Client: Which surface of my target, an XRE family transcriptional regulator from Gammaproteobacteria, does this nanobody cover?

Target: MIRFRLKELIVEKEFREQRKITLLEIAEKTGVNRSSLSKMQNPANRHSTTTQAIDSLCRYFRCQVGDLMVYIDDDQIELFNERDDE

Starting nanobody: EVQLQASGGGFVQPGGSLRLSCAASGYIFSIAMIGWFRQAPGKEREFVSAIYLGSSGSTYYADSVKGRFTISRDNSKNTVYLQMNSLRAEDTATYYCAPIYSYDYETGKGDYDYWGQGTQVTVSS

Predicted starting complex, target first:
């Protein structure tokens, strides 16, 4: 399955810039609405998005697509779910 | 849950070097960063260094250790290292590694639940 790493990117940017990074700022700078950003932080949501949104997020975070989204094999799903369980 | 175990501490003379290891077991993919922290007796824990676990591998250092300490990662072993060079008496502390799940700007600390056991570094002539 595809998992977004938006939460992890936010934490790194906060550390680098020594300030809080809000979903409101991300939405304003990228044009991706806050509802979509919130869903990307929850792996239980099967959120679909556009390549344009991915492009805007990668430009904002100065990252590659693989930093924003990862494919998780079936044999690794349990490892991810142990951390992000609801 | 991620379990982090710090090791590699010891006794060293001023100007000497040590390399600390932070072995991760379990689930590291939902951790943004791994950080090194230290605490001397009677003092509050302070941030030392952190490394981002994404592909950029960005590294961060407290001003007091910049140029002397280097954090690095071995992805094949799920291990983070802290190379400490030009050690000084004021670096004497228990060193801990911990997952960083969020950043609290007001305190300057990462948000983490558990420190585990630390490793003692003693710098004395």
């Amino acid at each position: 399955m595809i998992r977004f790493r938006l939460k992890e990117l936010i934490v790194e940017k906060e550390f680098r810039e020594q300030r809080k990074i809000t979903l409101l700022e991300i939405a304003e700078k990228t044009g991706v609405n806050r509802s979509s950003l919130s869903k990307m932080q929850n792996p239980a949501n099967r959120h679909s998005t556009t390549t344009q949104a991915i492009d805007s997020l990668c430009r904002y975070f100065r990252c590659q697509v693989g930093d924003l989204m990862v494919y998780i094999d079936d044999d690794q799903i349990e490892l991810f779910n142990e951390r992000d369980d609801e | 849950e991620v379990q982090l175990q710090a090791s590699g501490g010891g006794f060293v003379q001023p100007g000497g070097s040590l390399r600390l290891s932070c072995a991760a077991s379990g689930y590291i993919f939902s951790i943004a960063m791994i950080g090194w922290f230290r605490q001397a007796p009677g003092k509050e824990r302070e941030f030392v260094s952190a490394i981002y676990l994404g592909s950029s591998g960005s590294t961060y250092y407290a001003d007091s250790v910049k140029g002397r300490f280097t954090i690095s990662r071995d992805n094949s072993k799920n291990t983070v290292y802290l190379q400490m060079n030009s050690l000084r008496a004021e670096d004497t502390a228990t060193y801990y590694c911990a997952p960083i799940y969020s950043y609290d700007y007001e305190t300057g600390k990462g948000d983490y639940d558990y420190w585990g056991q630390g490793t003692q570094v003693t710098v004395s002539s």

Consultant: Mainly the helix running from target E8 to R16, with its flanking loops, the patch around D67 and a stretch near F80. Numbering is sequential along each chain, with no antibody scheme. Structures and outcomes alike come from computation, with no assay behind them. Each mutant is compared with the template, the best design so far.

Client: Binder G54 grazes target D67, and binder Y101 rests on target R83. True or false: G54D/Y101L changes binding very little.

Consultant: False; predicted binding deteriorates, and no reliable pose emerges. An aspartate near D67 could be repelled, but either mutation may be responsible.

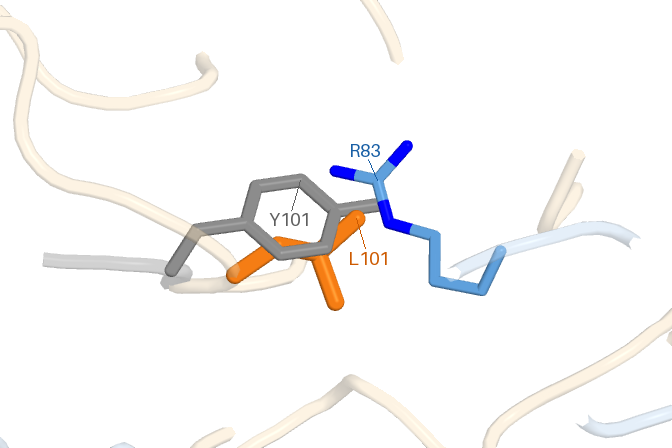
Y101L is overlaid on the starting pose near R83, with the old side chain gray, the new one orange and target residues blue. In every panel, a dashed line is a polar contact in that particular model; the description keeps to bonds found in a majority of the models.

Client: Binder A32 packs against target E8 and V11. What's A32E likely to do to binding?

Consultant: Likely diminish it. The complex cannot be placed with confidence. Glutamate probably crowds a snug spot while bringing negative charge up to E8.

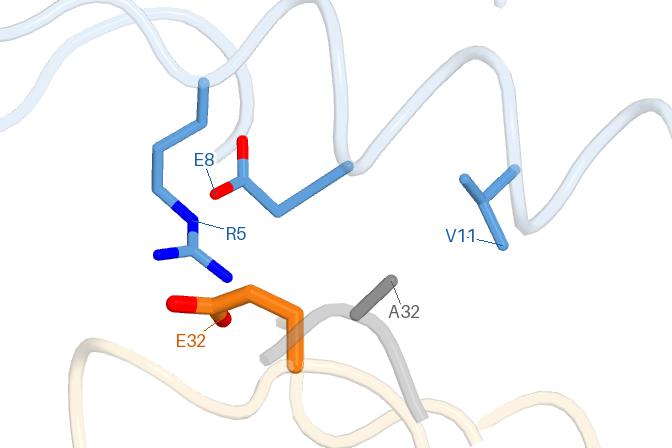
A32E is overlaid on the starting pose near target R5, E8 and V11.

Client: Binder F29 makes a backbone hydrogen bond to target R5, and Y101 lies on target R83. Is F29Y/Y101K an upgrade or a downgrade?

Consultant: A predicted upgrade, and our new template. Y29 keeps that bond and packs against target V70 and F80, while binder I31 gains a backbone bond to R5. K101 puts like charge near R83, so the added packing seems the likelier help, though neither mutation is isolated.

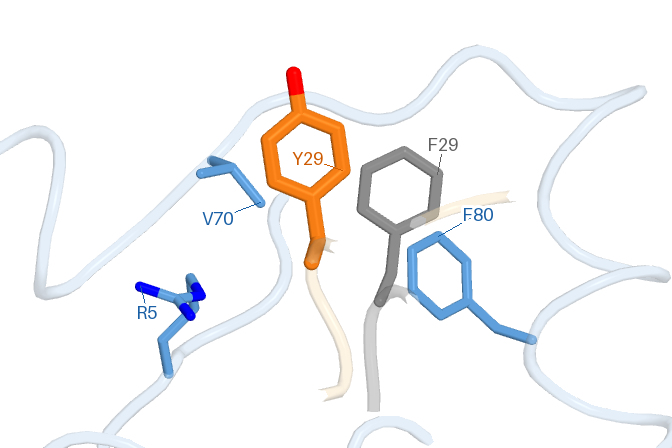
F29Y is shown with target R5, V70 and F80.

Client: Binder S30 now leans on target F80. Should I expect S30G to boost binding?

Consultant: No, expect no change. The glycine backbone bonds to target E8, while binder Y29 loses its bond to R5. These may cancel.

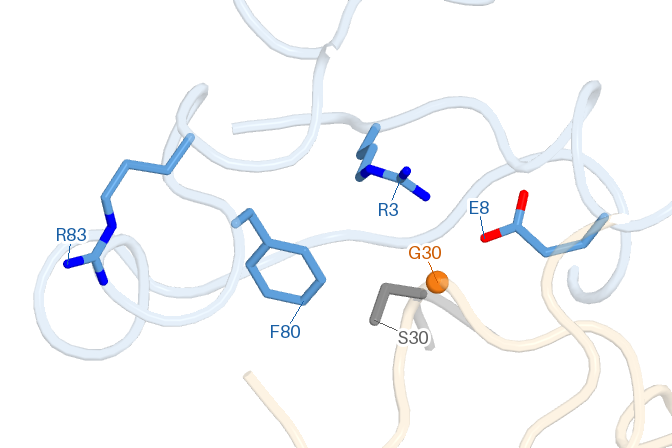
S30G is shown with target R3, E8, F80 and R83.

Client: I'm deciding whether to order S30D/I100V. S30 has that F80 contact, and binder I100 brushes target V11 and F15. Better or worse?

Consultant: Neither, it's predicted to be about the same. D30 only skims target R3 and E8, and V100 skims V11. Light contacts replace light contacts, which may be why.

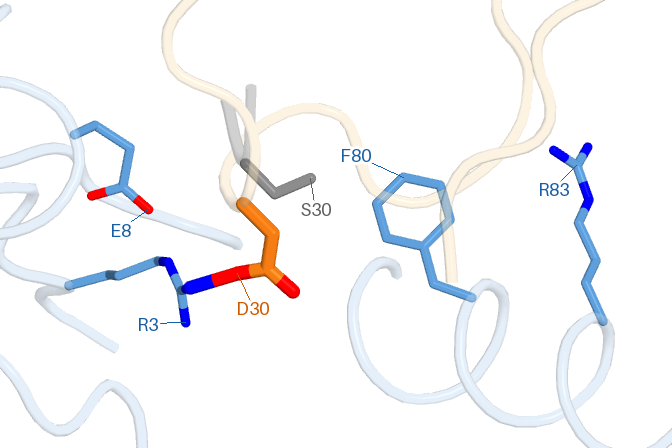
S30D is shown with target R3, E8, F80 and R83.

Client: Binder S55 hydrogen-bonds to target D67 through backbone and side chain. Is S55R a stronger binder?

Consultant: No, it's expected to bind about as well. R55 lies against D67 without those bonds or a salt bridge, so opposite charge nearby seems insufficient for a gain.

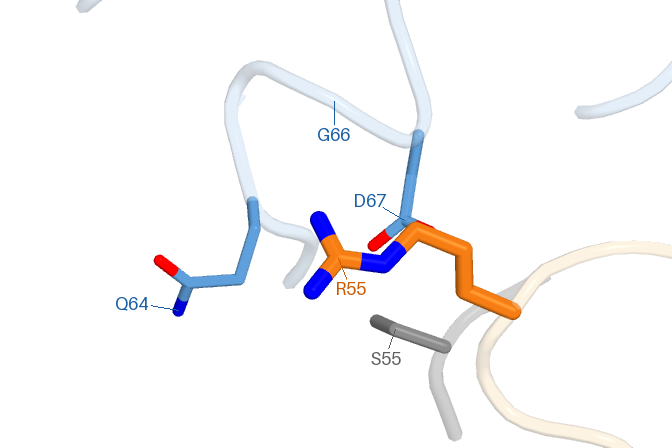
S55R is shown with target Q64, G66 and D67.

Client: Binder Y29 bonds to target R5 and packs against V70 and F80. True or false: Y29L changes binding very little.

Consultant: True, as modelled. Leucine loses V70 but retains the backbone bond and F80, suggesting the ring is dispensable.

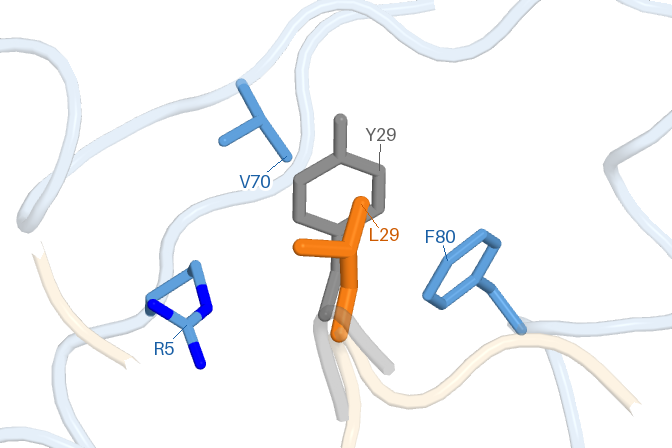
Y29L is shown with target R5, V70 and F80.

Client: Binder M33 nestles against target E12 and F15, and binder S102 grazes V11. What's M33S/S102F likely to do?

Consultant: Likely diminish binding greatly, with no trustworthy pose. Serine may give up important packing, or phenylalanine may crowd the helix; this mutant cannot separate the two.

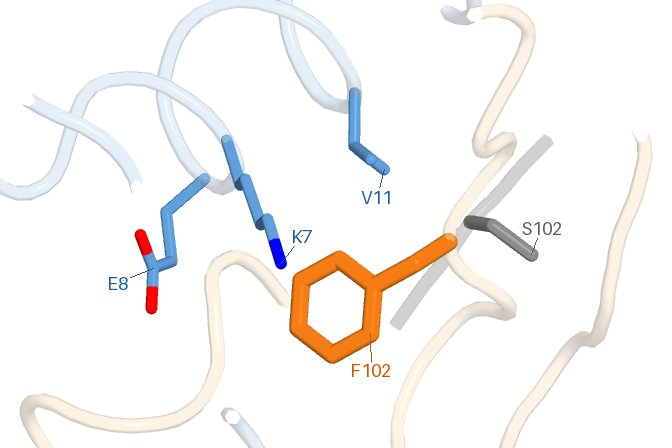
S102F is shown with target K7, E8 and V11.

Client: Binder S55 bonds to target D67, and binder Y105 rests on target R19 and K20. Is S55N/Y105M an upgrade or a downgrade?

Consultant: Neither; the prediction is a sideways move. N55 keeps the backbone bond to D67 and bonds to the target's G66 backbone. M105 lies along Q18, R19 and K20. Each plausibly fills its predecessor's role.

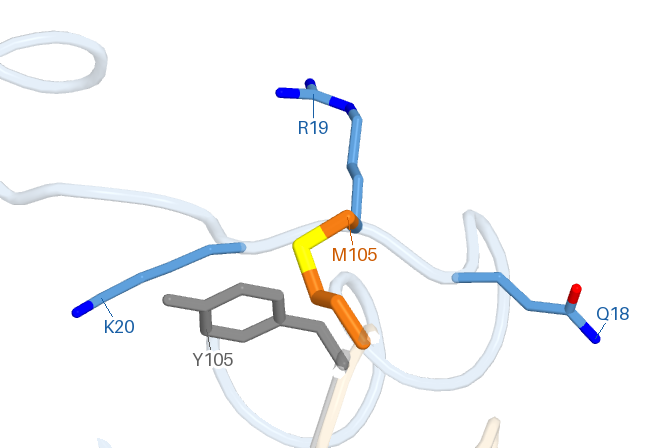
Y105M is shown with target Q18, R19 and K20.

Client: The backbone of binder I31 bonds to target R5. Should I expect I31L to boost binding?

Consultant: No, expect no change. Leucine loses the bond and only brushes R5 and E8, but binder S58 gains a bond to target E12, perhaps compensating.

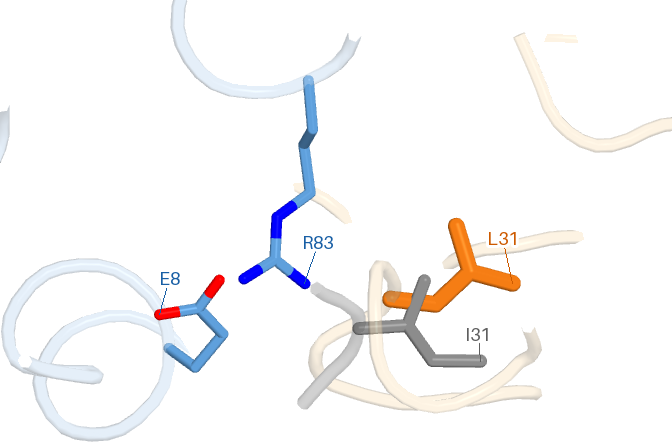
I31L is shown with target E8 and R83.

Client: Binder Y103 covers target E14, F15 and Q18, and hydrogen-bonds to Q18. If I order Y103F, does it bind better or worse?

Consultant: Neither, computed binding is about the same. Phenylalanine keeps the packing without the bond, so the hydroxyl appears expendable.

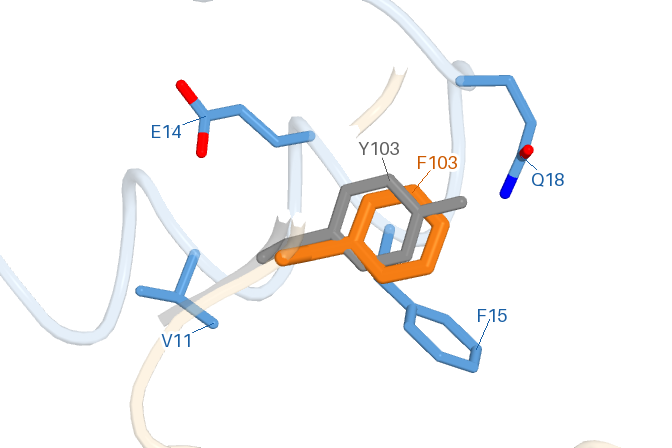
Y103F is shown with target V11, E14, F15 and Q18.

Client: Binder K101 sits near the like charge of target R83. Is K101R a stronger binder?

Consultant: No, it's predicted to bind about as well. Arginine no longer sits close to R83 and merely grazes target V11. Neither residue seems to grip much.

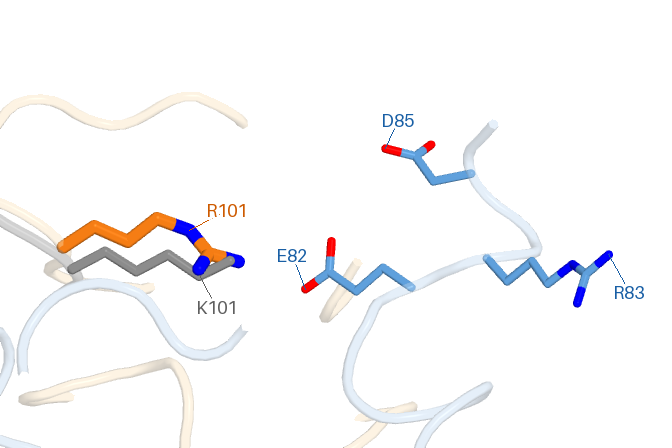
K101R is shown with target E82, R83 and D85.

Client: Back to binder S55, bonded to target D67. True or false: S55Y changes binding very little.

Consultant: False; predicted binding improves, and this becomes the template. Tyrosine keeps the backbone bond to D67 and packs against target Q64, while binder Y27 shifts from target Q76 to R3. The ring may help by covering more surface.

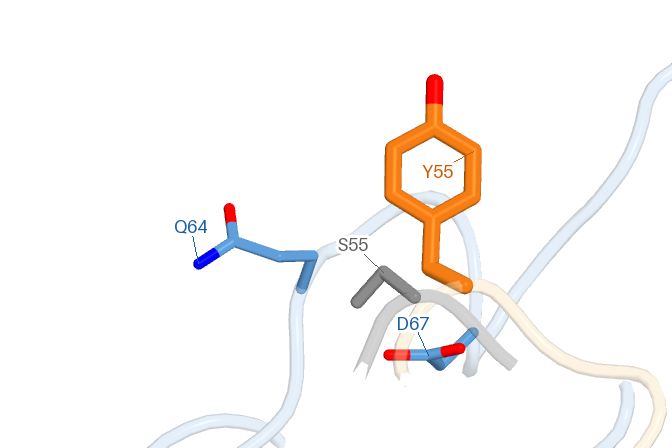
S55Y is shown with target Q64 and D67.

Client: Binder Y52 packs against target E12. What's Y52R likely to do?

Consultant: Likely enhance binding, so we carry it forward. R52 forms salt bridges with target E12 and D67, which probably outweigh the like charge of nearby R16. Binder L53 also gains a backbone bond to target R5, and binder S56 bonds to D67.

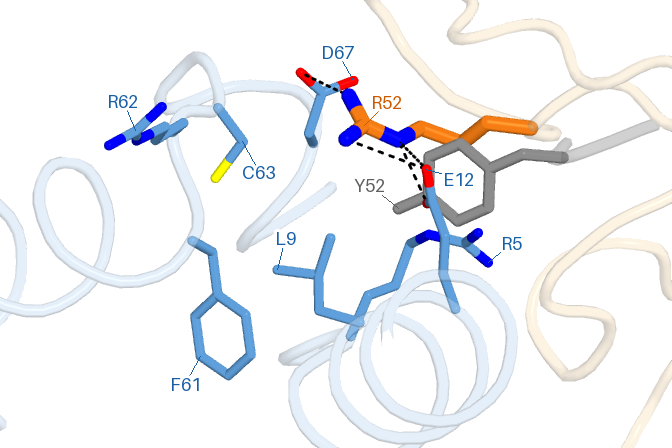
Y52R is shown with target residues including R5, L9, E12 and D67.

Client: Binder Y55 now lies on target Q64 and G66, with its backbone bonded to D67. Is Y55S an upgrade or a downgrade?

Consultant: Neither; a sideways move in the model, so tyrosine stays. Serine loses Q64 but adds hydrogen bonds to D67. With R52 present, the ring's earlier advantage seems to fade.

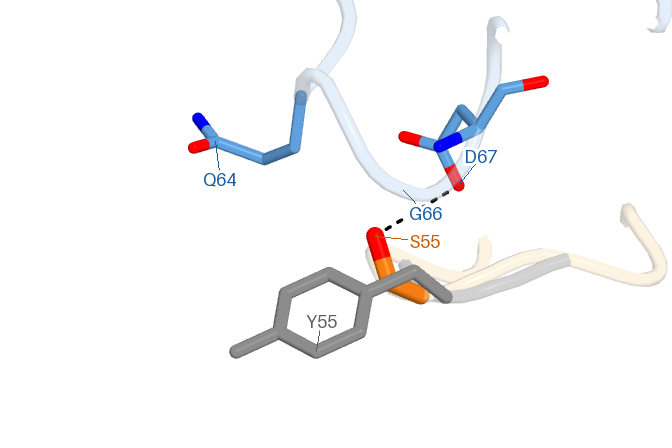
Y55S is shown with target Q64, G66 and D67.

Client: Binder S56 bonds to target D67 through backbone and side chain. Should I expect S56K to boost binding?

Consultant: No, expect a decline. Lysine keeps only the backbone bond and makes no salt bridge. A short, well-placed hydroxyl apparently suits D67 better than a long, flexible charge here.

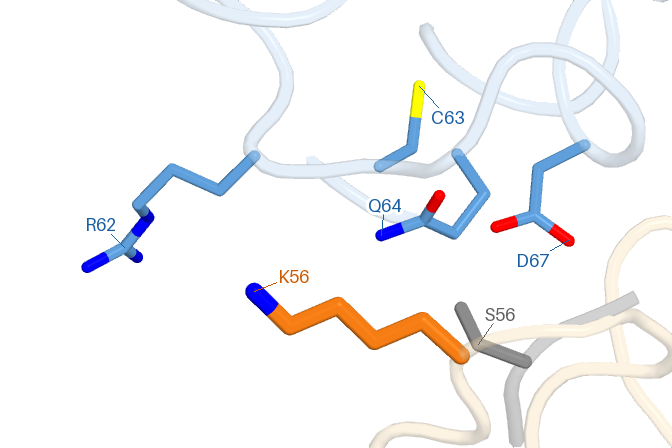
S56K is shown with target R62, C63, Q64 and D67.

Client: Binder S30 now just skims target R3, R5 and E8. If I order S30D alone, is it better or worse?

Consultant: Better; predicted binding improves, making it the template. Aspartate skims the same residues, so contacts don't explain the gain. Attraction to the arginines is possible, though S30D brought no gain alongside I100V on an earlier template.

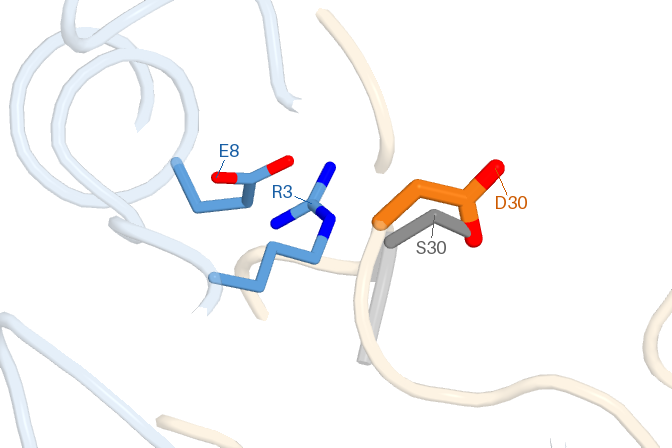
S30D is shown with target R3 and E8.

Client: Binder Y55 still touches target Q64, G66 and D67, while binder E106 has no lasting contact. Is Y55S/E106K a stronger binder?

Consultant: No, it's expected to bind about as well. Serine again trades Q64 packing for bonds to D67. K106 also stays clear of the target, probably why the charge reversal matters little.

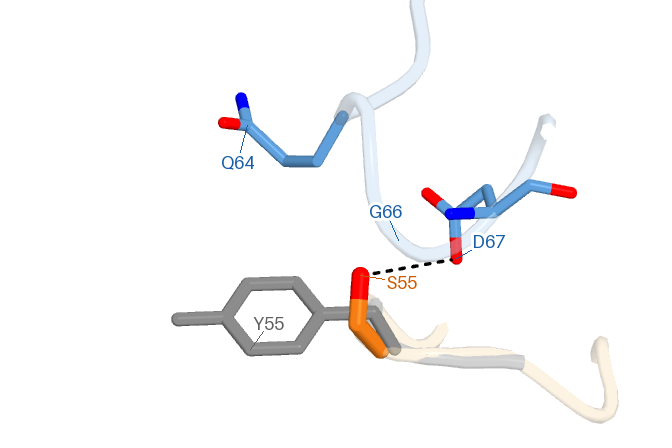
Y55S is shown with target Q64, G66 and D67.

Client: Starting from those same Y55 contacts, true or false: Y55R changes binding very little.

Consultant: False; predicted binding deteriorates. Arginine keeps target G66 and the backbone bond to D67, but loses Q64 without adding bonds as serine does. It matched serine earlier, so perhaps binder R52 now makes another positive charge unwelcome.

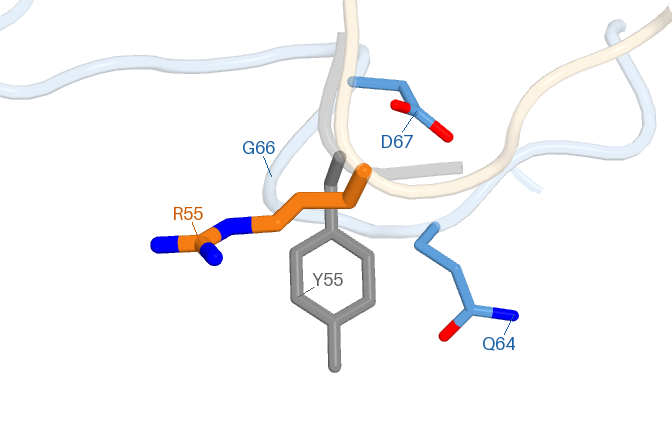
Y55R is shown with target Q64, G66 and D67.

Client: Which design comes out best overall?

Consultant: The one carrying F29Y/S30D/Y52R/S55Y/Y101K. It is predicted to bind far better than the start, with a moderately confident interface.

Final nanobody: EVQLQASGGGFVQPGGSLRLSCAASGYIYDIAMIGWFRQAPGKEREFVSAIRLGYSGSTYYADSVKGRFTISRDNSKNTVYLQMNSLRAEDTATYYCAPIKSYDYETGKGDYDYWGQGTQVTVSS

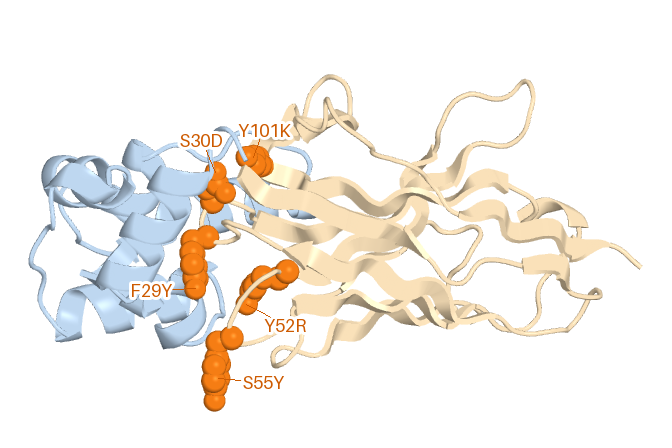
The final complex has the target pale blue, the binder pale orange and side chains that differ from the start as orange spheres.

Client: What does this target want from a binder?

Consultant: The predictions favor arginine at binder position 52, bridging target E12 and D67, with serine at 56 bonding to D67. Position 55 takes tyrosine or, once R52 is present, serine. Binder backbone at 29, 31 and 53 holds target R5, tyrosine or leucine at 29 packs against F80, and aspartate at 30 is favored in the final setting.

Along the target helix, the models keep a small residue at binder 32 and surround target F15 with binder M33, F47, Y60 and a ring at 103, either tyrosine or phenylalanine. They disfavor glutamate at 32, lysine at 56, and arginine at 55 alongside R52. G54D/Y101L and especially M33S/S102F are also best avoided, though the culprit in each pair is unresolved.